Designing a minibinder against a DUF4180 domain-containing protein

The target is a DUF4180 domain-containing protein from an uncultured Porphyromonas species.

Target sequence: MKVQTHQVGGRLLAEILSDQVILGTVEDALDLIGNMSYQGFDGVMVYEHNVPPEFFVLRNRLAGEILQKFAQYALSLTLIGDFGPYASPSLRDFIRESNARGQIRFVSTLEEALR

Starting binder sequence: MKIKEKLLKIVKKLMQFVTYIFLKILTKIYADAMKDKPNLGAISALRSTYNFHMNFLKKIYDKLQ

Predicted starting complex, target first:
């Protein structure tokens, strides 16, 4: 799995460069968190295609369990993509609340993720 | 290691714990939403509780620096 390192304001952020689903399960999330934390990263950036479509259906609880692990282990997560195709009132509201705290962010571009 | 640095680390861990609890409850509220209508009263209470604890911890953190 290829990783691009970015240093932003004293933080080290890992951009995951993969065309595969990387965060398909909670176990996948724990593996990624452990790997990136061991390498000294403060946060991870993944693309929309790195999660399964089920991630965006909040009632499946997959997103909640994965995102809770990132928060639990103090590793930030940024998802980069176009979330419009999944848009529901609940997802839109959840994204707004999550973005307001900054630990878990949903953004549309890499440039926005690096802010 | 200075006592102040240990206290700052503890406060940061408490802030992280508050954020974790907020996310855990938020994801549950939206996962449990019926007909795509989350309990707005619960979200408002959660936001208020988060802000109260985080503002308190931030004041302590600022005094320790």
């Amino acid at each position: 799995m290829k990783v691009q390192t970015h240093q932003v304001g004293g933080r080290l952020l890992a951009e995951i460069l993969s065309d595969q689903v990387i965060l398909g399960t909670v176990e996948d999330a724990l593996d990624l968190i452990g790997n990136m934390s061991y390498q000294g990263f403060d946060g991870v950036m993944v693309y929309e295609h790195n999660v399964p479509p089920e991630f965006f259906v909040l009632r499946n609880r997959l997103a909640g369990e994965i995102l809770q692990k990132f928060a639990q282990y103090a590793l930030s997560l940024t998802l980069i993509g176009d979330f419009g195709p999944y848009a529901s009132p609940s997802l839109r509201d959840f994204i707004r609340e999550s973005n307001a705290r900054g630990q878990i962010r949903f953004v549309s571009t890499l440039e926005e993720a690096l802010r | 290691m200075k006592i102040k640095e240990k206290l700052l680390k503890i406060v940061k861990k408490l802030m992280q714990f508050v954020t974790y609890i907020f996310l855990k409850i938020l994801t549950k509220i939206y996962a449990d939403a019926m007909k795509d209508k989350p309990n707005l009263g619960a979200i408002s209470a959660l936001r208020s509780t988060y802000n109260f604890h985080m503002n308190f911890l931030k004041k302590i953190y600022d005094k320790l620096q």

All structures and binding effects described here are computed predictions, and none is a measurement.

1. The starting binder is the first template, the design against which a mutant is compared. With R47→M, binding is expected to decrease. In the template, R47 on the binder's second helix forms a salt bridge with target E97, while also lying near the like charge of target R101. Methionine removes both the attraction and the repulsion, and the mutant cannot be placed reliably on the target. The salt bridge is probably worth more than the repulsion costs, and R47 stays.

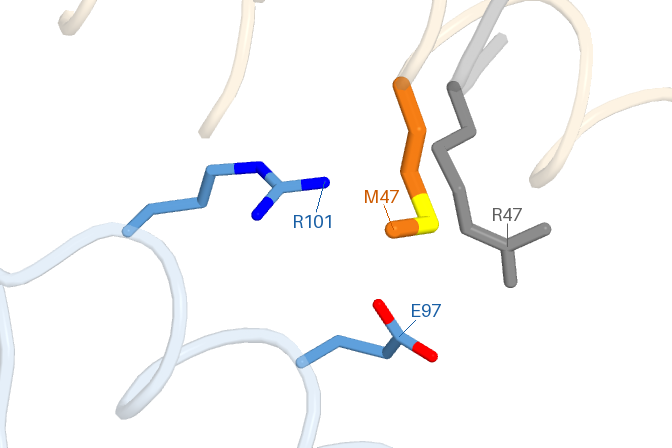
R47→M beside target E97 and R101, with the old side chain in gray, the new one in orange and target residues in blue. Only one of the repeated predictions is pictured each time, with dashes for its possible hydrogen bonds; a bond that most other predictions lack is treated as absent in the text.

2. The predicted effect of Y50→L is unfavorable for binding. Binder Y50, also on the second helix, rests against target R101. An aromatic ring offers arginine a broad, flat face, which the shorter, branched leucine cannot supply. That may be the cause, although the mutant's position on the target is too uncertain to read new contacts from it. The template keeps its tyrosine.

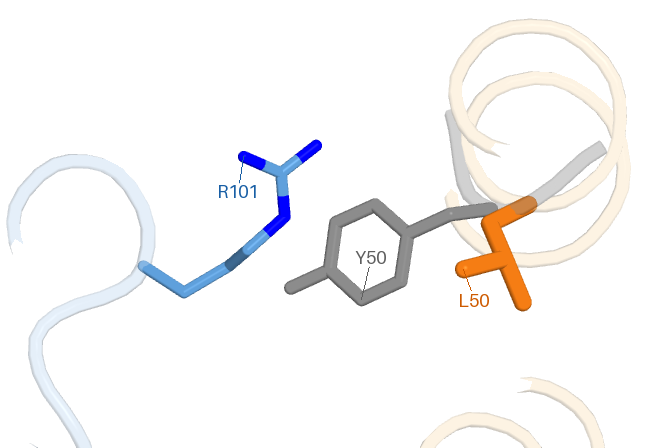
Y50→L near target R101, with the mutant laid onto the template's pose.

3. With K2→S, the modelled interaction is reinforced. Position 2 lies at the binder's N-terminal end, and neither lysine nor serine makes lasting contact with the target. Elsewhere, binder T19 comes to rest against target Q103, while binder L23 loses touch with target F94. These shifts suggest a small change in how the first helix sits, but they do not clearly explain the gain. This mutant becomes the template.

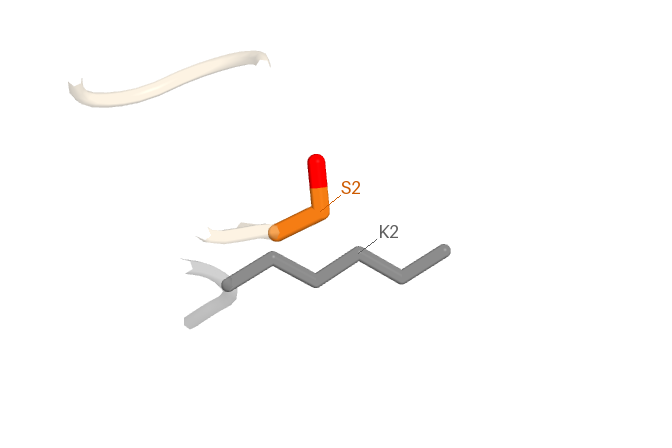
K2→S, with no target residue near enough to be drawn.

4. For F22→T, the predicted call is strongly unfavorable. F22 sits on the binder's first helix and lies against target R101, the same arginine that binder Y50 meets. Threonine is small, polar and less suited to a helix, and the mutant has no dependable placement on the target. Together with mutant 2, this suggests that R101 is best met by large, flat side chains from both helices.

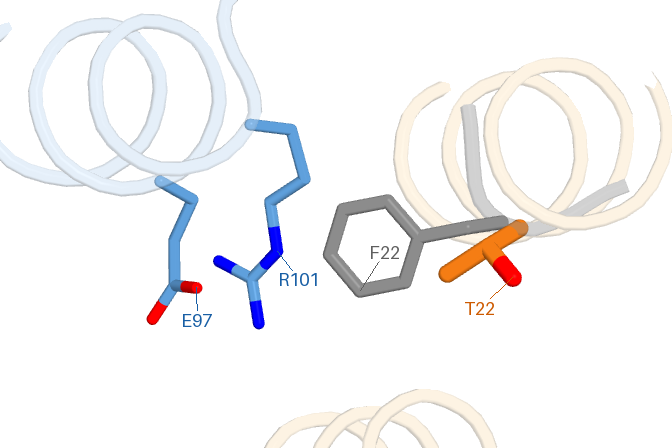
F22→T near target E97 and R101, with the mutant superimposed on the template's pose.

5. Once P38→S is introduced, binding is expected to fall sharply. P38 lies in the loop between the binder's helices and only grazes target S90, so its own contact hardly accounts for such a loss. The mutant's binding mode is left unresolved. Proline restricts the backbone, and it may hold the loop in a shape that presents binder D36 to target S90. The proline is retained.

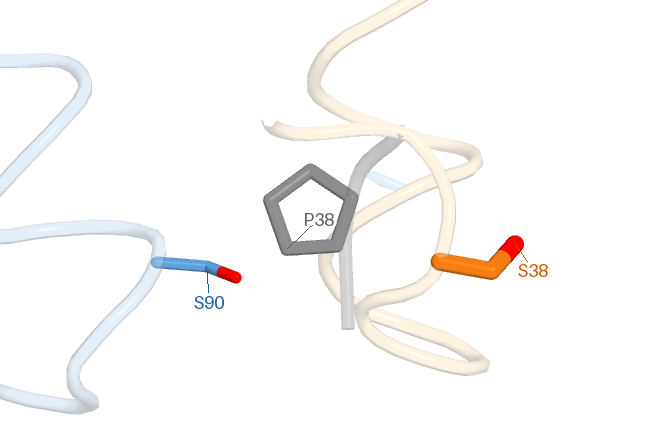
P38→S near target S90, with the mutant overlaid on the template's pose.

6. The mutation Q16→S has an unfavorable predicted effect. From the binder's first helix, Q16 hydrogen-bonds to the backbone of target A71 and to target Q103, and it fits against target A74. The shorter serine makes neither bond and only brushes A74. Binder L23 also loses its contact with target L67. The combined loss of polar and packing contacts probably loosens this end of the helix, and the mutation is dropped.

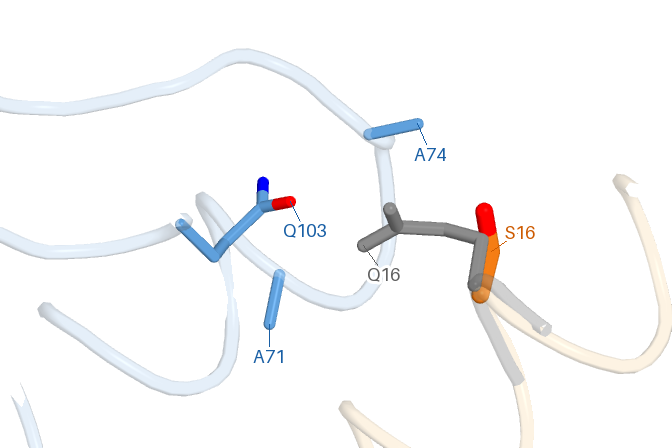
Q16→S with target A71, A74 and Q103.

7. With N51→S, the modelled interaction is essentially undisturbed. N51, on the binder's second helix, makes only glancing contact with target R101, and serine makes no persistent contact at all. Unlike the neighboring binder Y50, this residue seems to contribute little at the interface, so one small polar side chain can stand in for another. With nothing gained, the template stays as it is.

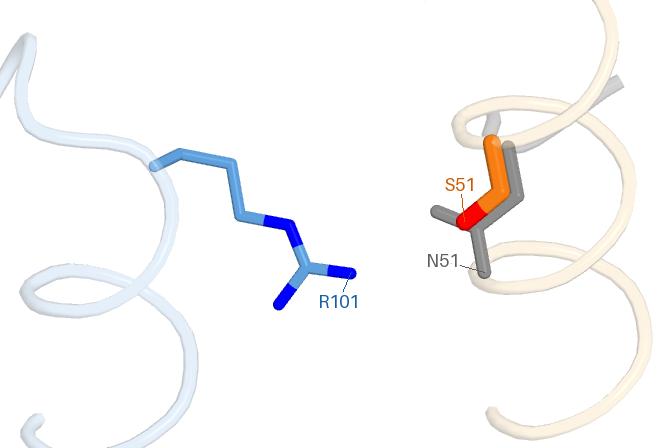
N51→S beside target R101.

8. The computed call for M34→D is favorable. Position 34 is in the binder's loop, where neither methionine nor aspartate holds a contact with the target, so contacts do not explain the result. Aspartate often suits turns, and it trims the net positive charge of this lysine-rich binder, which faces several target arginines. Either effect could help, but both are conjecture. The new template carries K2→S and M34→D.

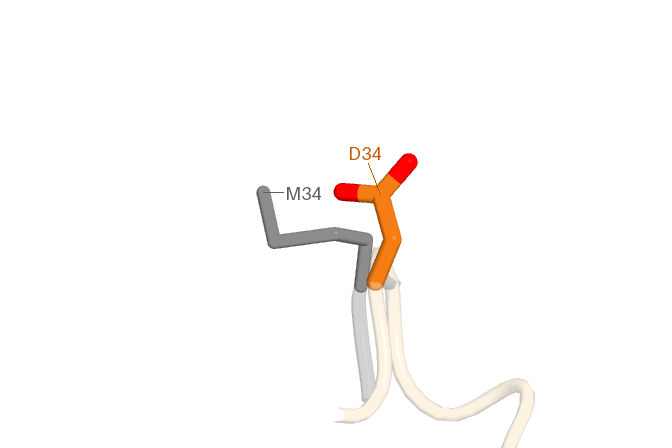
M34→D, with no target residue close enough to appear.

9. When Q16→D, K28→E and S44→K are made together, binding is expected to stay level with the template. On the binder's first helix, D16 gives up glutamine's hydrogen bonds to target A71 and Q103 but, unlike the serine of mutant 6, stays seated against target A74. K28→E removes a positive charge from beside target R61, and the glutamate lightly touches target Q68. Position 44, on the second helix, has no stable target contact either way, while binder L23 gains one with target A71. Gains and losses may cancel, but the individual effects cannot be separated. The set is not adopted.

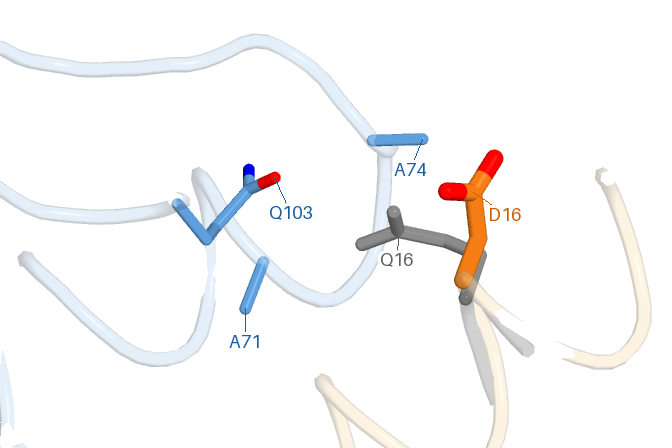
Q16→D with target A71, A74 and Q103.

10. The combination K24→P, Y30→W and P38→T is predicted to be very unfavorable for binding. In the template, binder K24 leans on target Q68, binder Y30 nestles among target L58, S90, D93 and F94, and binder P38 skims target S90. No trustworthy complex emerges for the mutant. Each mutation is a plausible cause: proline can disrupt the first helix, tryptophan may crowd the tyrosine's site, and threonine removes the loop proline whose replacement is already costly in mutant 5. None is carried forward.

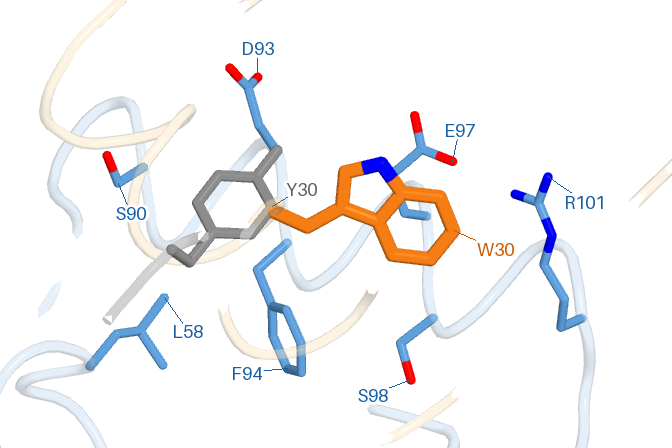
Y30→W laid onto the template's pose, among target L58, S90, D93, F94, E97, S98 and R101.

11. With M54→E, the predicted interaction is undermined. Position 54, on the binder's second helix, does not engage the target before or after the mutation, yet binder Q16 loses its hydrogen bond to the backbone of target A71. The effect is therefore likely to be indirect. Methionine may help the binder's helices fit together, a job that a charged glutamate would do poorly. The template keeps M54.

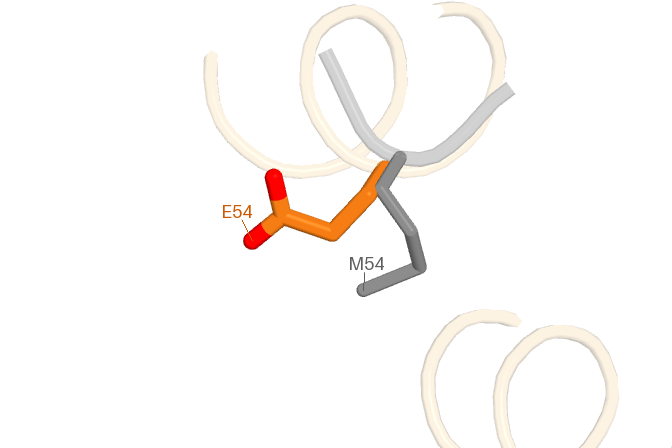
M54→E, with no target residue within drawing range.

12. For T27→S, the computed verdict is heavily unfavorable. T27, on the binder's first helix, fits against target G64 and F94 and hydrogen-bonds to target Q68. Serine keeps the hydroxyl and lacks only a methyl group, yet just the F94 contact survives. Further along the helix, binder Q16 loses its bonds to target A71 and Q103, and binder L23 parts from target L67. Threonine's methyl probably fills the space beside the glycine and helps aim the hydroxyl, seating the whole helix. T27 stays.

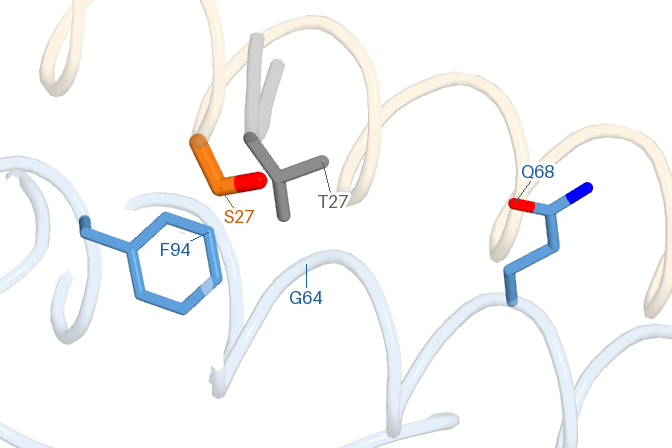
T27→S with target G64, Q68 and F94.

13. Once Y20→F, Y50→F and N51→L are combined, binding is expected to drop steeply. Both binder rings keep their partners: F20 lies against target Q68, A71 and Q72, and F50 against target R101. Binder L51 loses asparagine's faint contact with R101. Binder L23 gains target A71, but binder Q16 loses its hydrogen bonds to target A71 and Q103. All three mutations remove polar groups beside a largely polar target surface, which may be the problem, though no single one can be blamed. The template is unchanged.

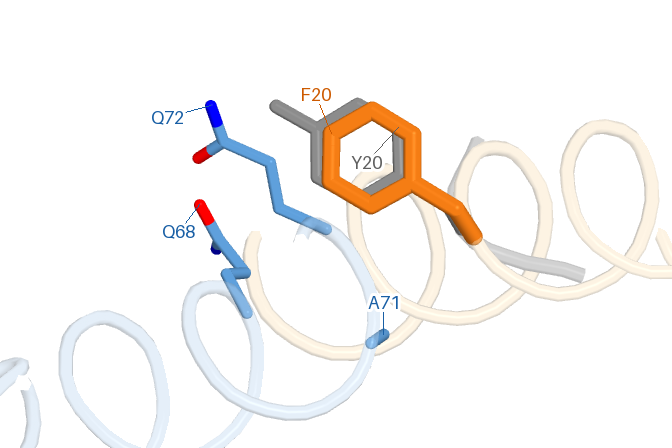
Y20→F with target Q68, A71 and Q72.

14. The predicted effect of Y30→G is severely unfavorable. Binder Y30 spans target L58, S90, D93 and F94, whereas glycine keeps only a trace of contact with L58 and S90. The disturbance spreads: binder D36 loses its backbone hydrogen bond to target S90, and binder Q16 loses its bonds to target A71 and Q103. Binder I43 newly meets target E97, but binder R47 comes near the like charge of target R96. The tyrosine appears to be an anchor, and glycine probably both empties its site and weakens the helix. Y30 is kept.

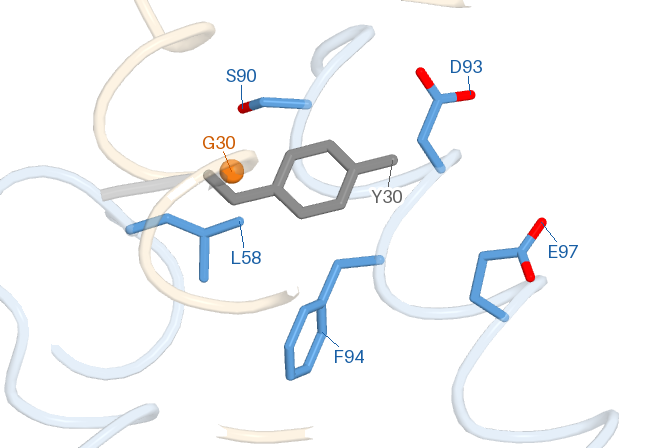
Y30→G among target L58, S90, D93, F94 and E97.

15. With Q16→D, T19→S and K28→E, all on the binder's first helix, the modelled interaction is reinforced. As in mutant 9, D16 stays against target A74 without glutamine's hydrogen bonds, E28 ends the repulsion with target R61 and brushes target Q68, and binder L23 gains target A71. S19 makes a lighter contact with target Q103 than threonine does. This mutant differs from mutant 9 only in carrying T19→S instead of S44→K, so serine may help, lysine may have masked a gain, or both. Evidently the Q16 hydrogen bonds are dispensable in this setting. All three mutations enter the template.

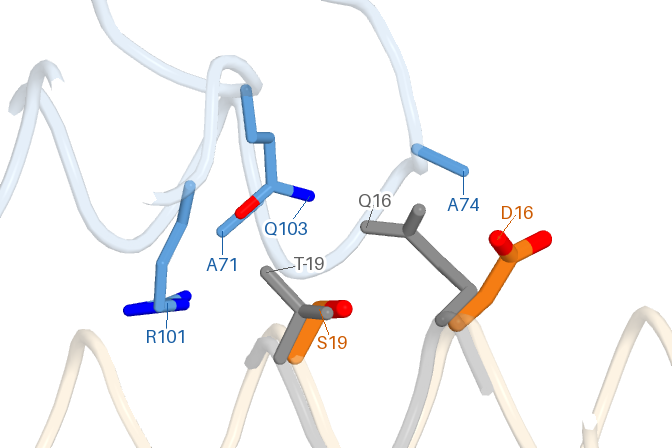
Q16→D and T19→S with target A71, A74, R101 and Q103.

16. For L23→F, A31→I and L40→E together, the predicted call is strongly unfavorable. On the binder's first helix, L23 fits among target L67, A71 and I104; phenylalanine keeps the latter two but exchanges L67 for target S98. Binder A31 touches target R61, and the larger isoleucine also reaches target L58 and R59. Position 40, on the second helix, stays clear of the target. Binder E28 gains a salt bridge to R61, but binder D32 loses its own, and binder D36 no longer sits snugly against target S90. The extra bulk may shift the helix, or E40 may unsettle the fold. The set is rejected.

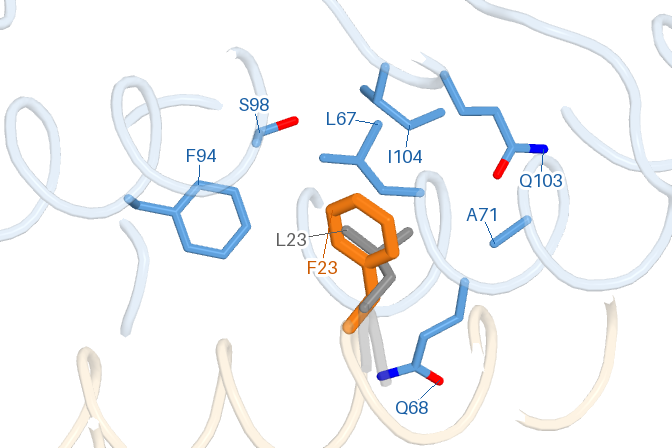
L23→F among target L67, Q68, A71, F94, S98, Q103 and I104.

17. With V11→I, binding is expected to remain about the same. Position 11 lies early in the binder's first helix, and neither residue has a sustained contact with the target. The mutation adds one carbon to an already branched, hydrophobic side chain, which this position seems to tolerate without benefit. The template keeps valine.

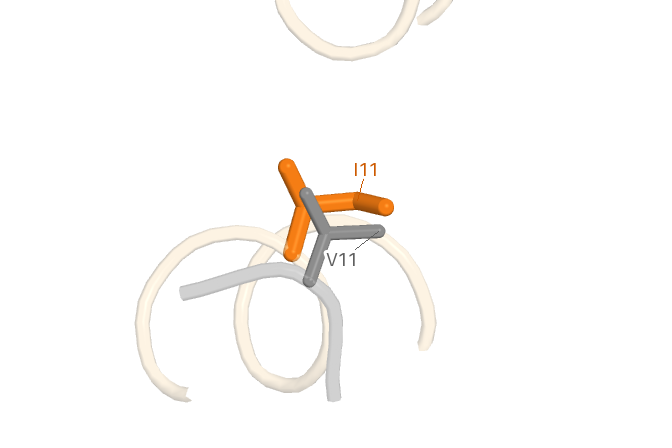
V11→I, with no target residue nearby to be drawn.

The best design overall is mutant 15, which carries K2→S, Q16→D, T19→S, K28→E and M34→D. It is predicted to bind far better than the starting binder, and its interface is modelled with confidence.

Final binder sequence: MSIKEKLLKIVKKLMDFVSYIFLKILTEIYADADKDKPNLGAISALRSTYNFHMNFLKKIYDKLQ

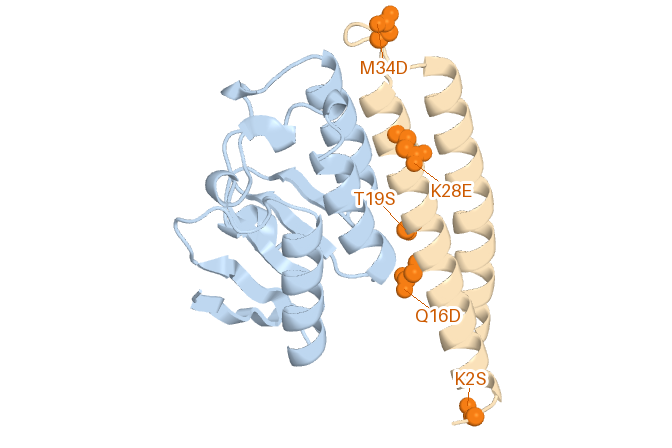
The whole final complex, with the target in pale blue, the binder in pale orange and the side chains that differ from the start as orange spheres.

For this target, the predictions favor a binder whose first helix fits closely around target F94. The clearest preferences there are threonine at binder position 27, against target G64 and F94 and bonded to Q68, and tyrosine at position 30, across target L58, S90, D93 and F94. Target R101 is best met by the aromatic rings of binder F22 and Y50, and target E97 by the positive charge of binder R47.

The favored design also keeps binder Y20 and K24 along target Q68, and hydrophobic L23 and L26 against the patch formed by target L67, A71, F94 and I104. Near target R61 it has a small A31 and an acidic D32, with no lysine at position 28. Binder D16 rests on target A74, and loop residue D36 hydrogen-bonds to target S90, probably supported by P38. These side-chain preferences are less certain, since most are changed only in combination or not at all.

The predictions argue against shrinking the anchoring side chains, replacing the loop proline or placing glutamate at binder position 54. With less certainty, they also discourage proline in the first helix, added bulk at positions 23, 30 and 31, and stripping polar groups from positions 20, 50 and 51 together. Every predicted gain leaves the anchors intact and removes positive charge or adds negative charge around them.